# An antibody Fv against a Gemmataceae clan AA aspartic protease

Target sequence: MVTAGREPVVRLMVRGPGGDVQDVELVVDTGFTGALVLPAAVVTNLGLLWKSGGTAVLADGSTQQTDYYEAELEWLTGWVSVLAMSVGPEALLGMRLLASHRLAIEGSPGGAVEIVPWP

Starting Fv, numbered sequentially along its heavy (H:) and light (L:) chains: VH: QVQLVQSGAEVKKPGESVKVSCKASGYNSINRGIHWVRQAPGQGLEWMGWILMKFGDTQYNEKFKGRVTITADKSTSTAYMELSSLRSEDTAVYYCARGGTYFRYWGQGTTVTVSS VL: DIQMTQSPSSLSASVGDRVTITCKASQNVLKNLAWYQQKPGKAPKLLISSASSLQSGVPSRFSGSGSGTDFTLTISSLQPEDFATYFCQQVQFRPYTFGQGTKVEIK

Predicted complex (target, then binder):
Amino acid sequence: MVTAGREPVVRLMVRGPGGDVQDVELVVDTGFTGALVLPAAVVTNLGLLWKSGGTAVLADGSTQQTDYYEAELEWLTGWVSVLAMSVGPEALLGMRLLASHRLAIEGSPGGAVEIVPWP
Amino acid sequence: QVQLVQSGAEVKKPGESVKVSCKASGYNSINRGIHWVRQAPGQGLEWMGWILMKFGDTQYNEKFKGRVTITADKSTSTAYMELSSLRSEDTAVYYCARGGTYFRYWGQGTTVTVSS
Amino acid sequence: DIQMTQSPSSLSASVGDRVTITCKASQNVLKNLAWYQQKPGKAPKLLISSASSLQSGVPSRFSGSGSGTDFTLTISSLQPEDFATYFCQQVQFRPYTFGQGTKVEIK
């Protein structure tokens, strides 16, 4: 669904290693090449396990230390394992998950956001 | 406030089964994994598995292969652990626990004694 | 399964002593390790998550350190209520395994 702020969002379940789940509103971000970005509060609430550190290059050219966590995501009809980056307050769904899918956005508030396998 | 309340102590004979209950109270209990951990007298702790009540998904420690079944009743927010083909080595305190994999909340424990 | 080996198995100490307990994993578990305290007849109590993160309500005399395969729980100044058994737990790989425990006794 497209929000009043003109962002395309989907709501998906994220699951931690101990079985805890949380429904998360994710902004679909075709400019993000990874799978997920999750806020620290979601990482803590689900007990996600740290996998690695790294650096992210921000829009202003600066770098920021990031942490990557293993999570499971409700994807189509099952659960997929993904790495979630924890940087900043946003929850994002990126191009790594959109690979082999068609994204359709009705670009007005309340408009549909649809992700289906493609080809 | 999260609370985990377990069923009472059990005395069983070898070859029988035991079913321990764990009633979870507090917010959002069905979205949380309920884990089972046991402790034989004077021994360490042993993780047995978990269930997510919302979907019924389970994960088991393979050590208990075919002997443990974890179930749940969403309407009562209660998880169950059933251990079959009991042996004297299964004498232990059985705990339910919650908090992801870092167990912040524990039940009071249920003593199961397996003796001839 | 990942084996978790604690050292020592037991120790005797006096009130005010600095106590150090170690935990060694048979494989790299990153920093995905917990420490628990257990008193007789009671369920374990979570002290530390993620190797070094102190849980709310746990006194600051408790601290954890380490990553990979070698981890340490430290009690900087032992108090009478700290006489208990301490367990580490790795949560990197299923099944989630615990150390055998370290009993801290009054000297």

All structures and outcomes described here were computed from models of the interface, and none was measured.

## CDR-L3 and CDR-H3

The first trial was L:V91->A. The valine, in CDR-L3, packed against L49 of the target (target residues carry no prefix). The modelled interface deteriorated, and the starting design remained the reference. No reliable pose emerged, so a loss of hydrophobic contact with L49 was only a possible cause.

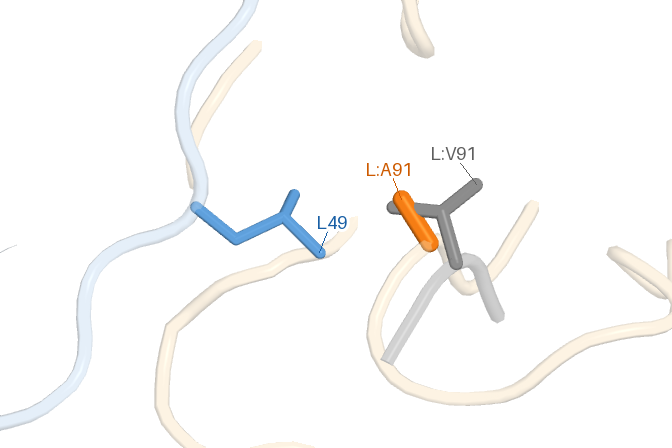
L:V91->A beside L49, with the old side chain gray, the new one orange and target residues blue. Only one of the repeated predictions is pictured each time, with dashes for its possible hydrogen bonds; the discussion ignores those that don't recur across predictions.

Trial 2, H:T101->P, replaced a CDR-H3 threonine that rested on P17. This improved the modelled interface and gave a new reference. The proline kept the P17 contact and also reached G47. Its ring probably suited these nonpolar loop residues, and it may have stiffened CDR-H3 in a useful shape.

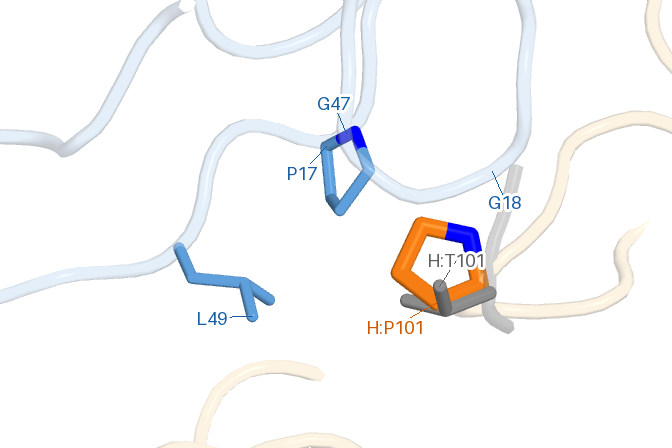
H:T101->P with target residues P17, G18, G47 and L49.

H:P101->A then took away the ring lying against P17 and G47. The modelled interface deteriorated sharply, with no dependable pose, and the proline stayed. A small nonpolar side chain was apparently not enough, as alanine offers less surface and less backbone restraint.

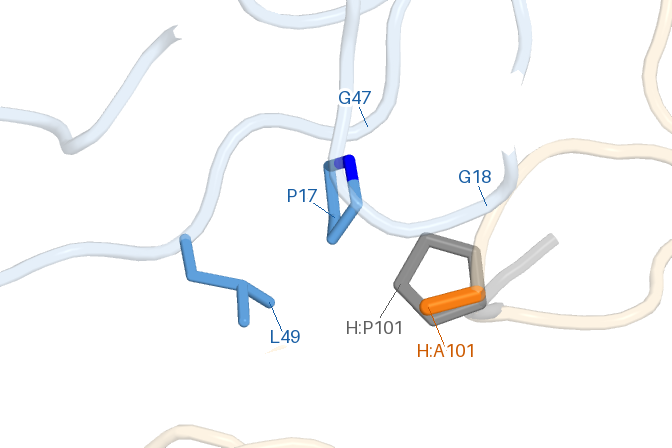
H:P101->A near P17 and G47 of the target.

Trial 4 repeated L:V91->A, now alongside H:P101, with the valine still against L49. This time the modelled interface was essentially unchanged, and the reference kept its valine. Alanine only grazed L49, and L:L30 lost its contact with K51. The valine's importance seemed to depend on context, perhaps because the proline now steadied the complex.

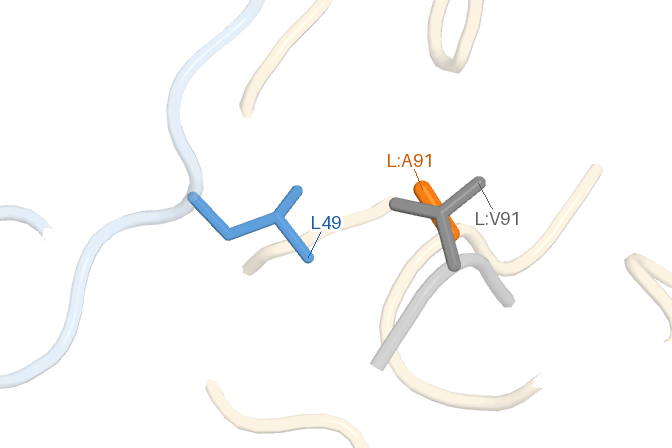
L:V91->A and target residue L49.

## CDR-H2, CDR-L1 and the P17–D20 stretch

Trial 5 combined H:K54->I + L:L30->Y. The CDR-H2 lysine just brushed M13, while the CDR-L1 leucine lay against the target's W50 and K51. A large deterioration of the modelled interface followed, and neither swap was kept. Removing a charge or crowding W50 could have been responsible, but with no trustworthy pose and no separate tests, the effects could not be disentangled.

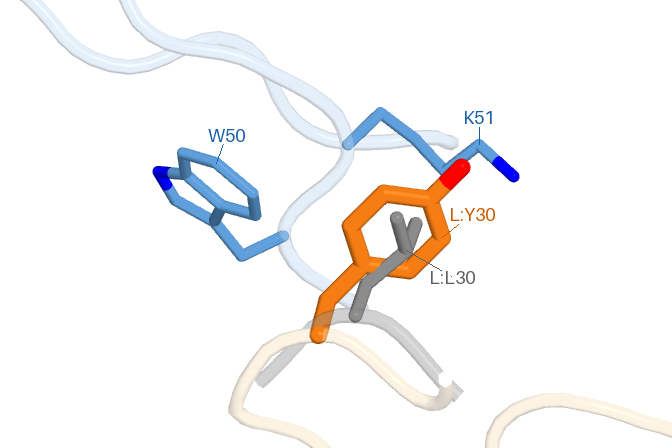
L:L30->Y next to the target's W50 and K51.

Next came H:G33->Y in CDR-H1, where the glycine backbone hydrogen-bonded to D20. The modelled interface deteriorated markedly, and the glycine was retained. The complex could not be placed with confidence. With the backbone so close to the target, there was probably no room for an aromatic ring.

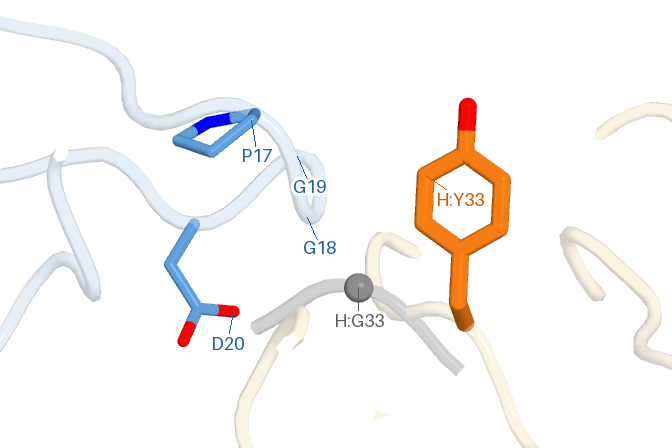
H:G33->Y beside the target stretch from P17 to D20.

In trial 7, H:G100->T added a side chain to a CDR-H3 glycine that lightly touched G18, D20 and L46. The reference stood, because the modelled interface deteriorated severely and yielded no convincing pose. A branched residue may have been too large for this gap, or the loop may have needed a backbone conformation that glycine adopts more easily.

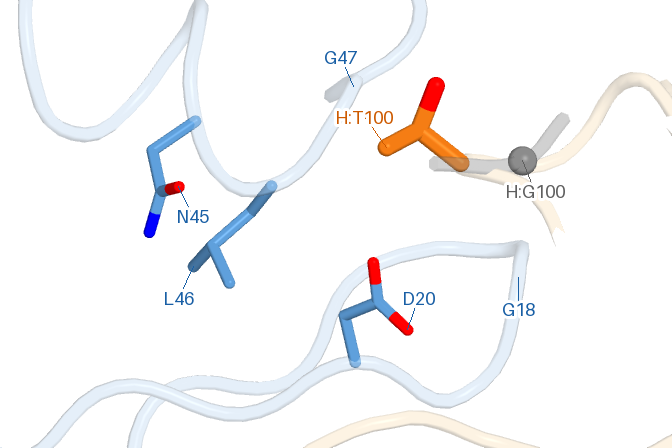
H:G100->T among target residues G18, D20, N45, L46 and G47.

L:N32->L altered a CDR-L1 asparagine that packed on L49 and hydrogen-bonded to the backbone of the target's W50. The modelled interface deteriorated, so the swap was dropped. Leucine still met L49 but could not make the hydrogen bond. Elsewhere, H:P101 traded G47 for L49 and L:K31 lost W50, while H:W50 gained contact with R15 and H:D57 formed a hydrogen bond to W79. A bulkier nonpolar group beside a polar backbone may have nudged the Fv into a poorer fit.

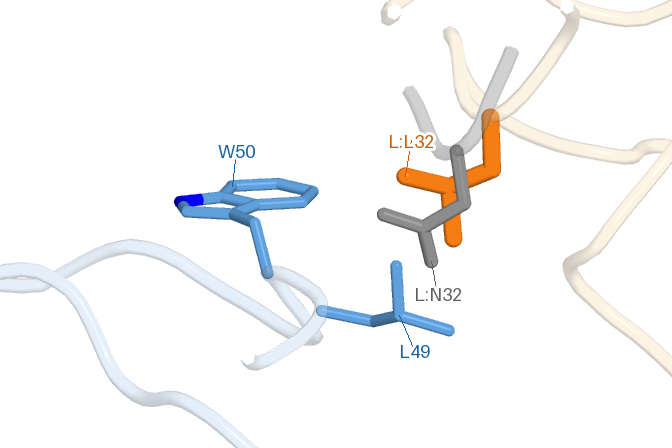
L:N32->L with the target's L49 and W50.

Trial 9 was H:H35->R. The histidine sat against G18 and hydrogen-bonded to its backbone. Here the modelled interface deteriorated greatly, leaving no credible pose, and the histidine remained. Arginine can also donate hydrogen bonds, but its length and charge probably fitted badly where a compact ring had been.

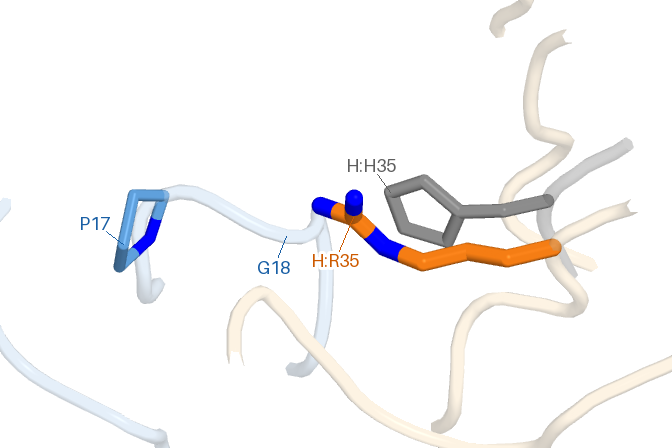
H:H35->R near target residues P17 and G18.

H:P101->E put an acid in place of the proline contacting P17 and G47. The result was a steep deterioration of the modelled interface, again without a reliable pose, and the reference was unchanged. Charge may have been unwelcome on this patch. However, proline had also outdone uncharged threonine and alanine, which pointed to the ring's shape or rigidity.

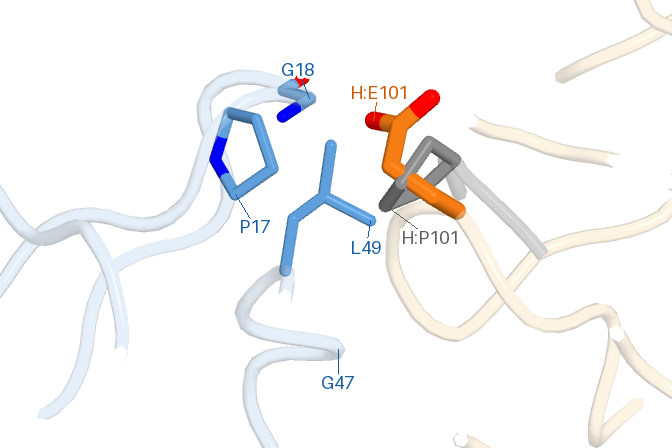
H:P101->E facing P17 and G47 of the target.

Trial 11, H:G33->A, returned to the glycine whose backbone bonded to D20. The modelled interface improved, and this design became the reference. Alanine preserved the hydrogen bond and set its methyl group against G19. Taken with the tyrosine result, this suggested a shallow space that a methyl could fill but a ring would overrun.

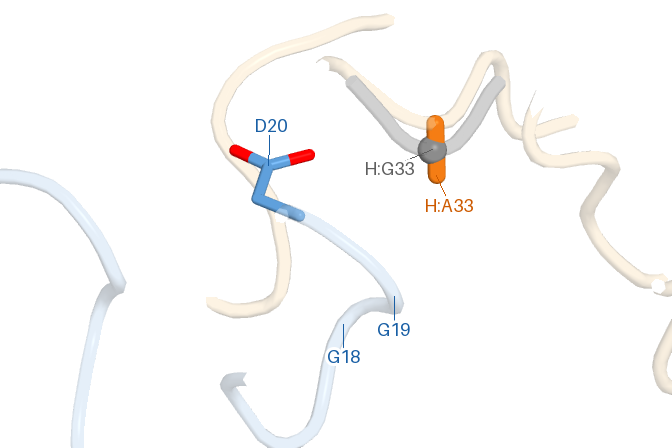
H:G33->A with target residues G18, G19 and D20.

## The M13 patch and the light-chain loops

H:F55->L exchanged a CDR-H2 phenylalanine that, in the current reference, packed on M13. The modelled interface held about level, and the swap was not adopted. Leucine made only glancing contact with M13 and W79, while neighbouring H:K54 formed a salt bridge with D23. That gain may have offset the looser packing, or neither may have mattered much.

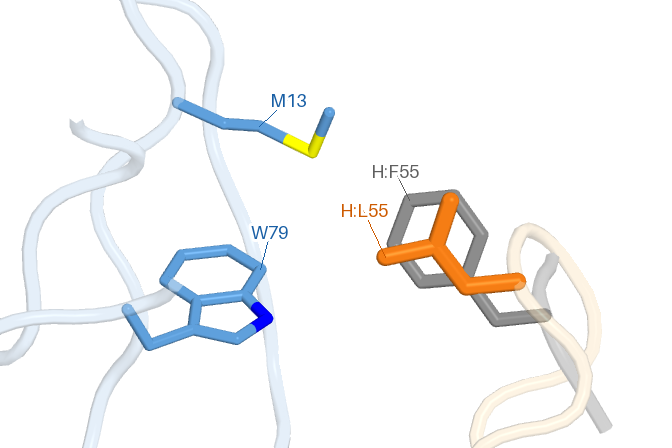
H:F55->L beside the target's M13 and W79.

In trial 13, L:N32->S shortened the asparagine that contacted L49 and bonded to the target's W50 backbone. There was little change in the modelled interface, and the asparagine stayed. Serine only skimmed those residues, the hydrogen bond was gone, and L:V91 no longer packed on L49. Losing that bond was therefore unlikely to explain the earlier leucine result by itself; leucine's bulk or hydrophobicity was the more plausible cause.

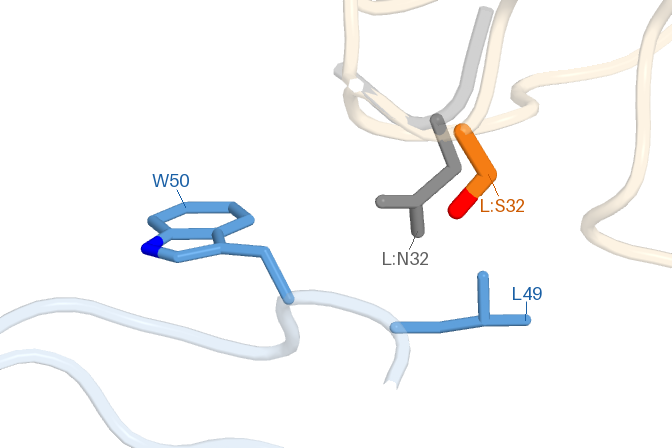
L:N32->S near the target's L49 and W50.

Trial 14 paired L:R94->K + L:Y96->W in CDR-L3, where both original residues hydrogen-bonded to the P17 backbone. Together they improved the modelled interface and were carried forward. Lysine maintained its bond, whereas tryptophan gave up the tyrosine's and packed over P17 and G18. A broad aromatic face could suit a proline–glycine loop, but neither swap was tried alone, so the gain could be credited only to the pair.

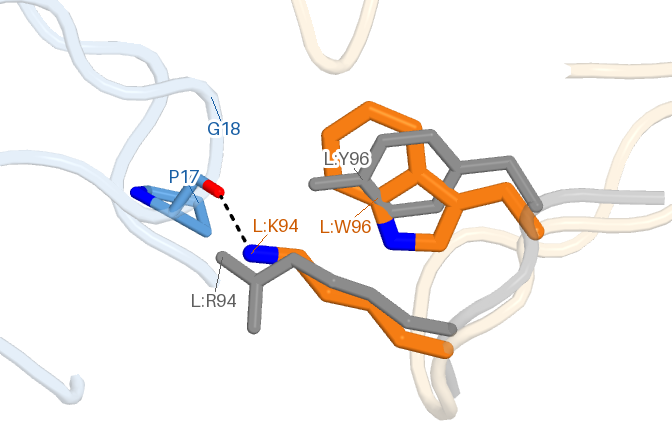
L:R94->K + L:Y96->W with target residues P17 and G18.

H:F55->L was then retried on this new reference, in which the phenylalanine made only faint contact with M13 and W79. Once more the modelled interface was about the same, and the phenylalanine was retained. Leucine touched those residues just as lightly, and the salt bridge from H:K54 to D23 reappeared. The aromatic ring seemed to contribute little that was essential.

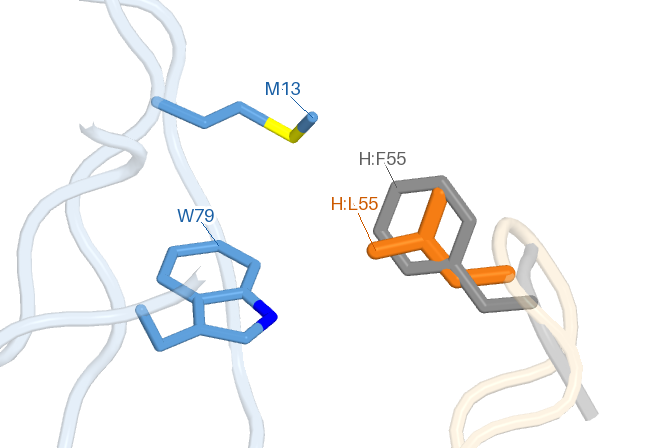
H:F55->L with M13 and W79 of the target.

## The whole interface

The best design carried H:G33->A + H:T101->P + L:R94->K + L:Y96->W. Its modelled interface was confidently predicted and greatly improved over the start.

Its sequence: VH: QVQLVQSGAEVKKPGESVKVSCKASGYNSINRAIHWVRQAPGQGLEWMGWILMKFGDTQYNEKFKGRVTITADKSTSTAYMELSSLRSEDTAVYYCARGGPYFRYWGQGTTVTVSS VL: DIQMTQSPSSLSASVGDRVTITCKASQNVLKNLAWYQQKPGKAPKLLISSASSLQSGVPSRFSGSGSGTDFTLTISSLQPEDFATYFCQQVQFKPWTFGQGTKVEIK

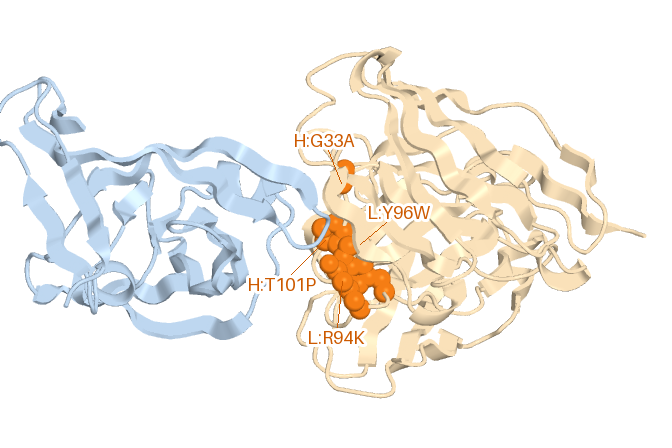
The whole final complex, with the target pale blue, the binder pale orange and side chains that differ from the start as orange spheres.

The predictions favored a close fit around the target's P17–V21 stretch. That meant proline at H:101 against P17 and G47, alanine at H:33 over G19, histidine at H:35 on G18, and glycine at H:100. They also favored L:K94 and L:W96 together, bonding to and covering the P17 loop. Other contacts persisted without being tested: H:R32 made a salt bridge with D20 and H:D57 with R15, H:N31 and H:L52 met V21, and H:W50 covered G18 and G19.

The flanks appeared more forgiving. H:55 accepted phenylalanine or leucine, L:32 accepted the small polar asparagine or serine, and L:91 tolerated alanine in the design with H:P101, though valine was the safer choice. The models argued against leucine at L:32 and the pairing H:K54->I + L:L30->Y. They argued just as firmly as that pairing against replacing H:P101 with alanine or glutamate, and against crowding the central stretch with tyrosine at H:33, arginine at H:35 or threonine at H:100.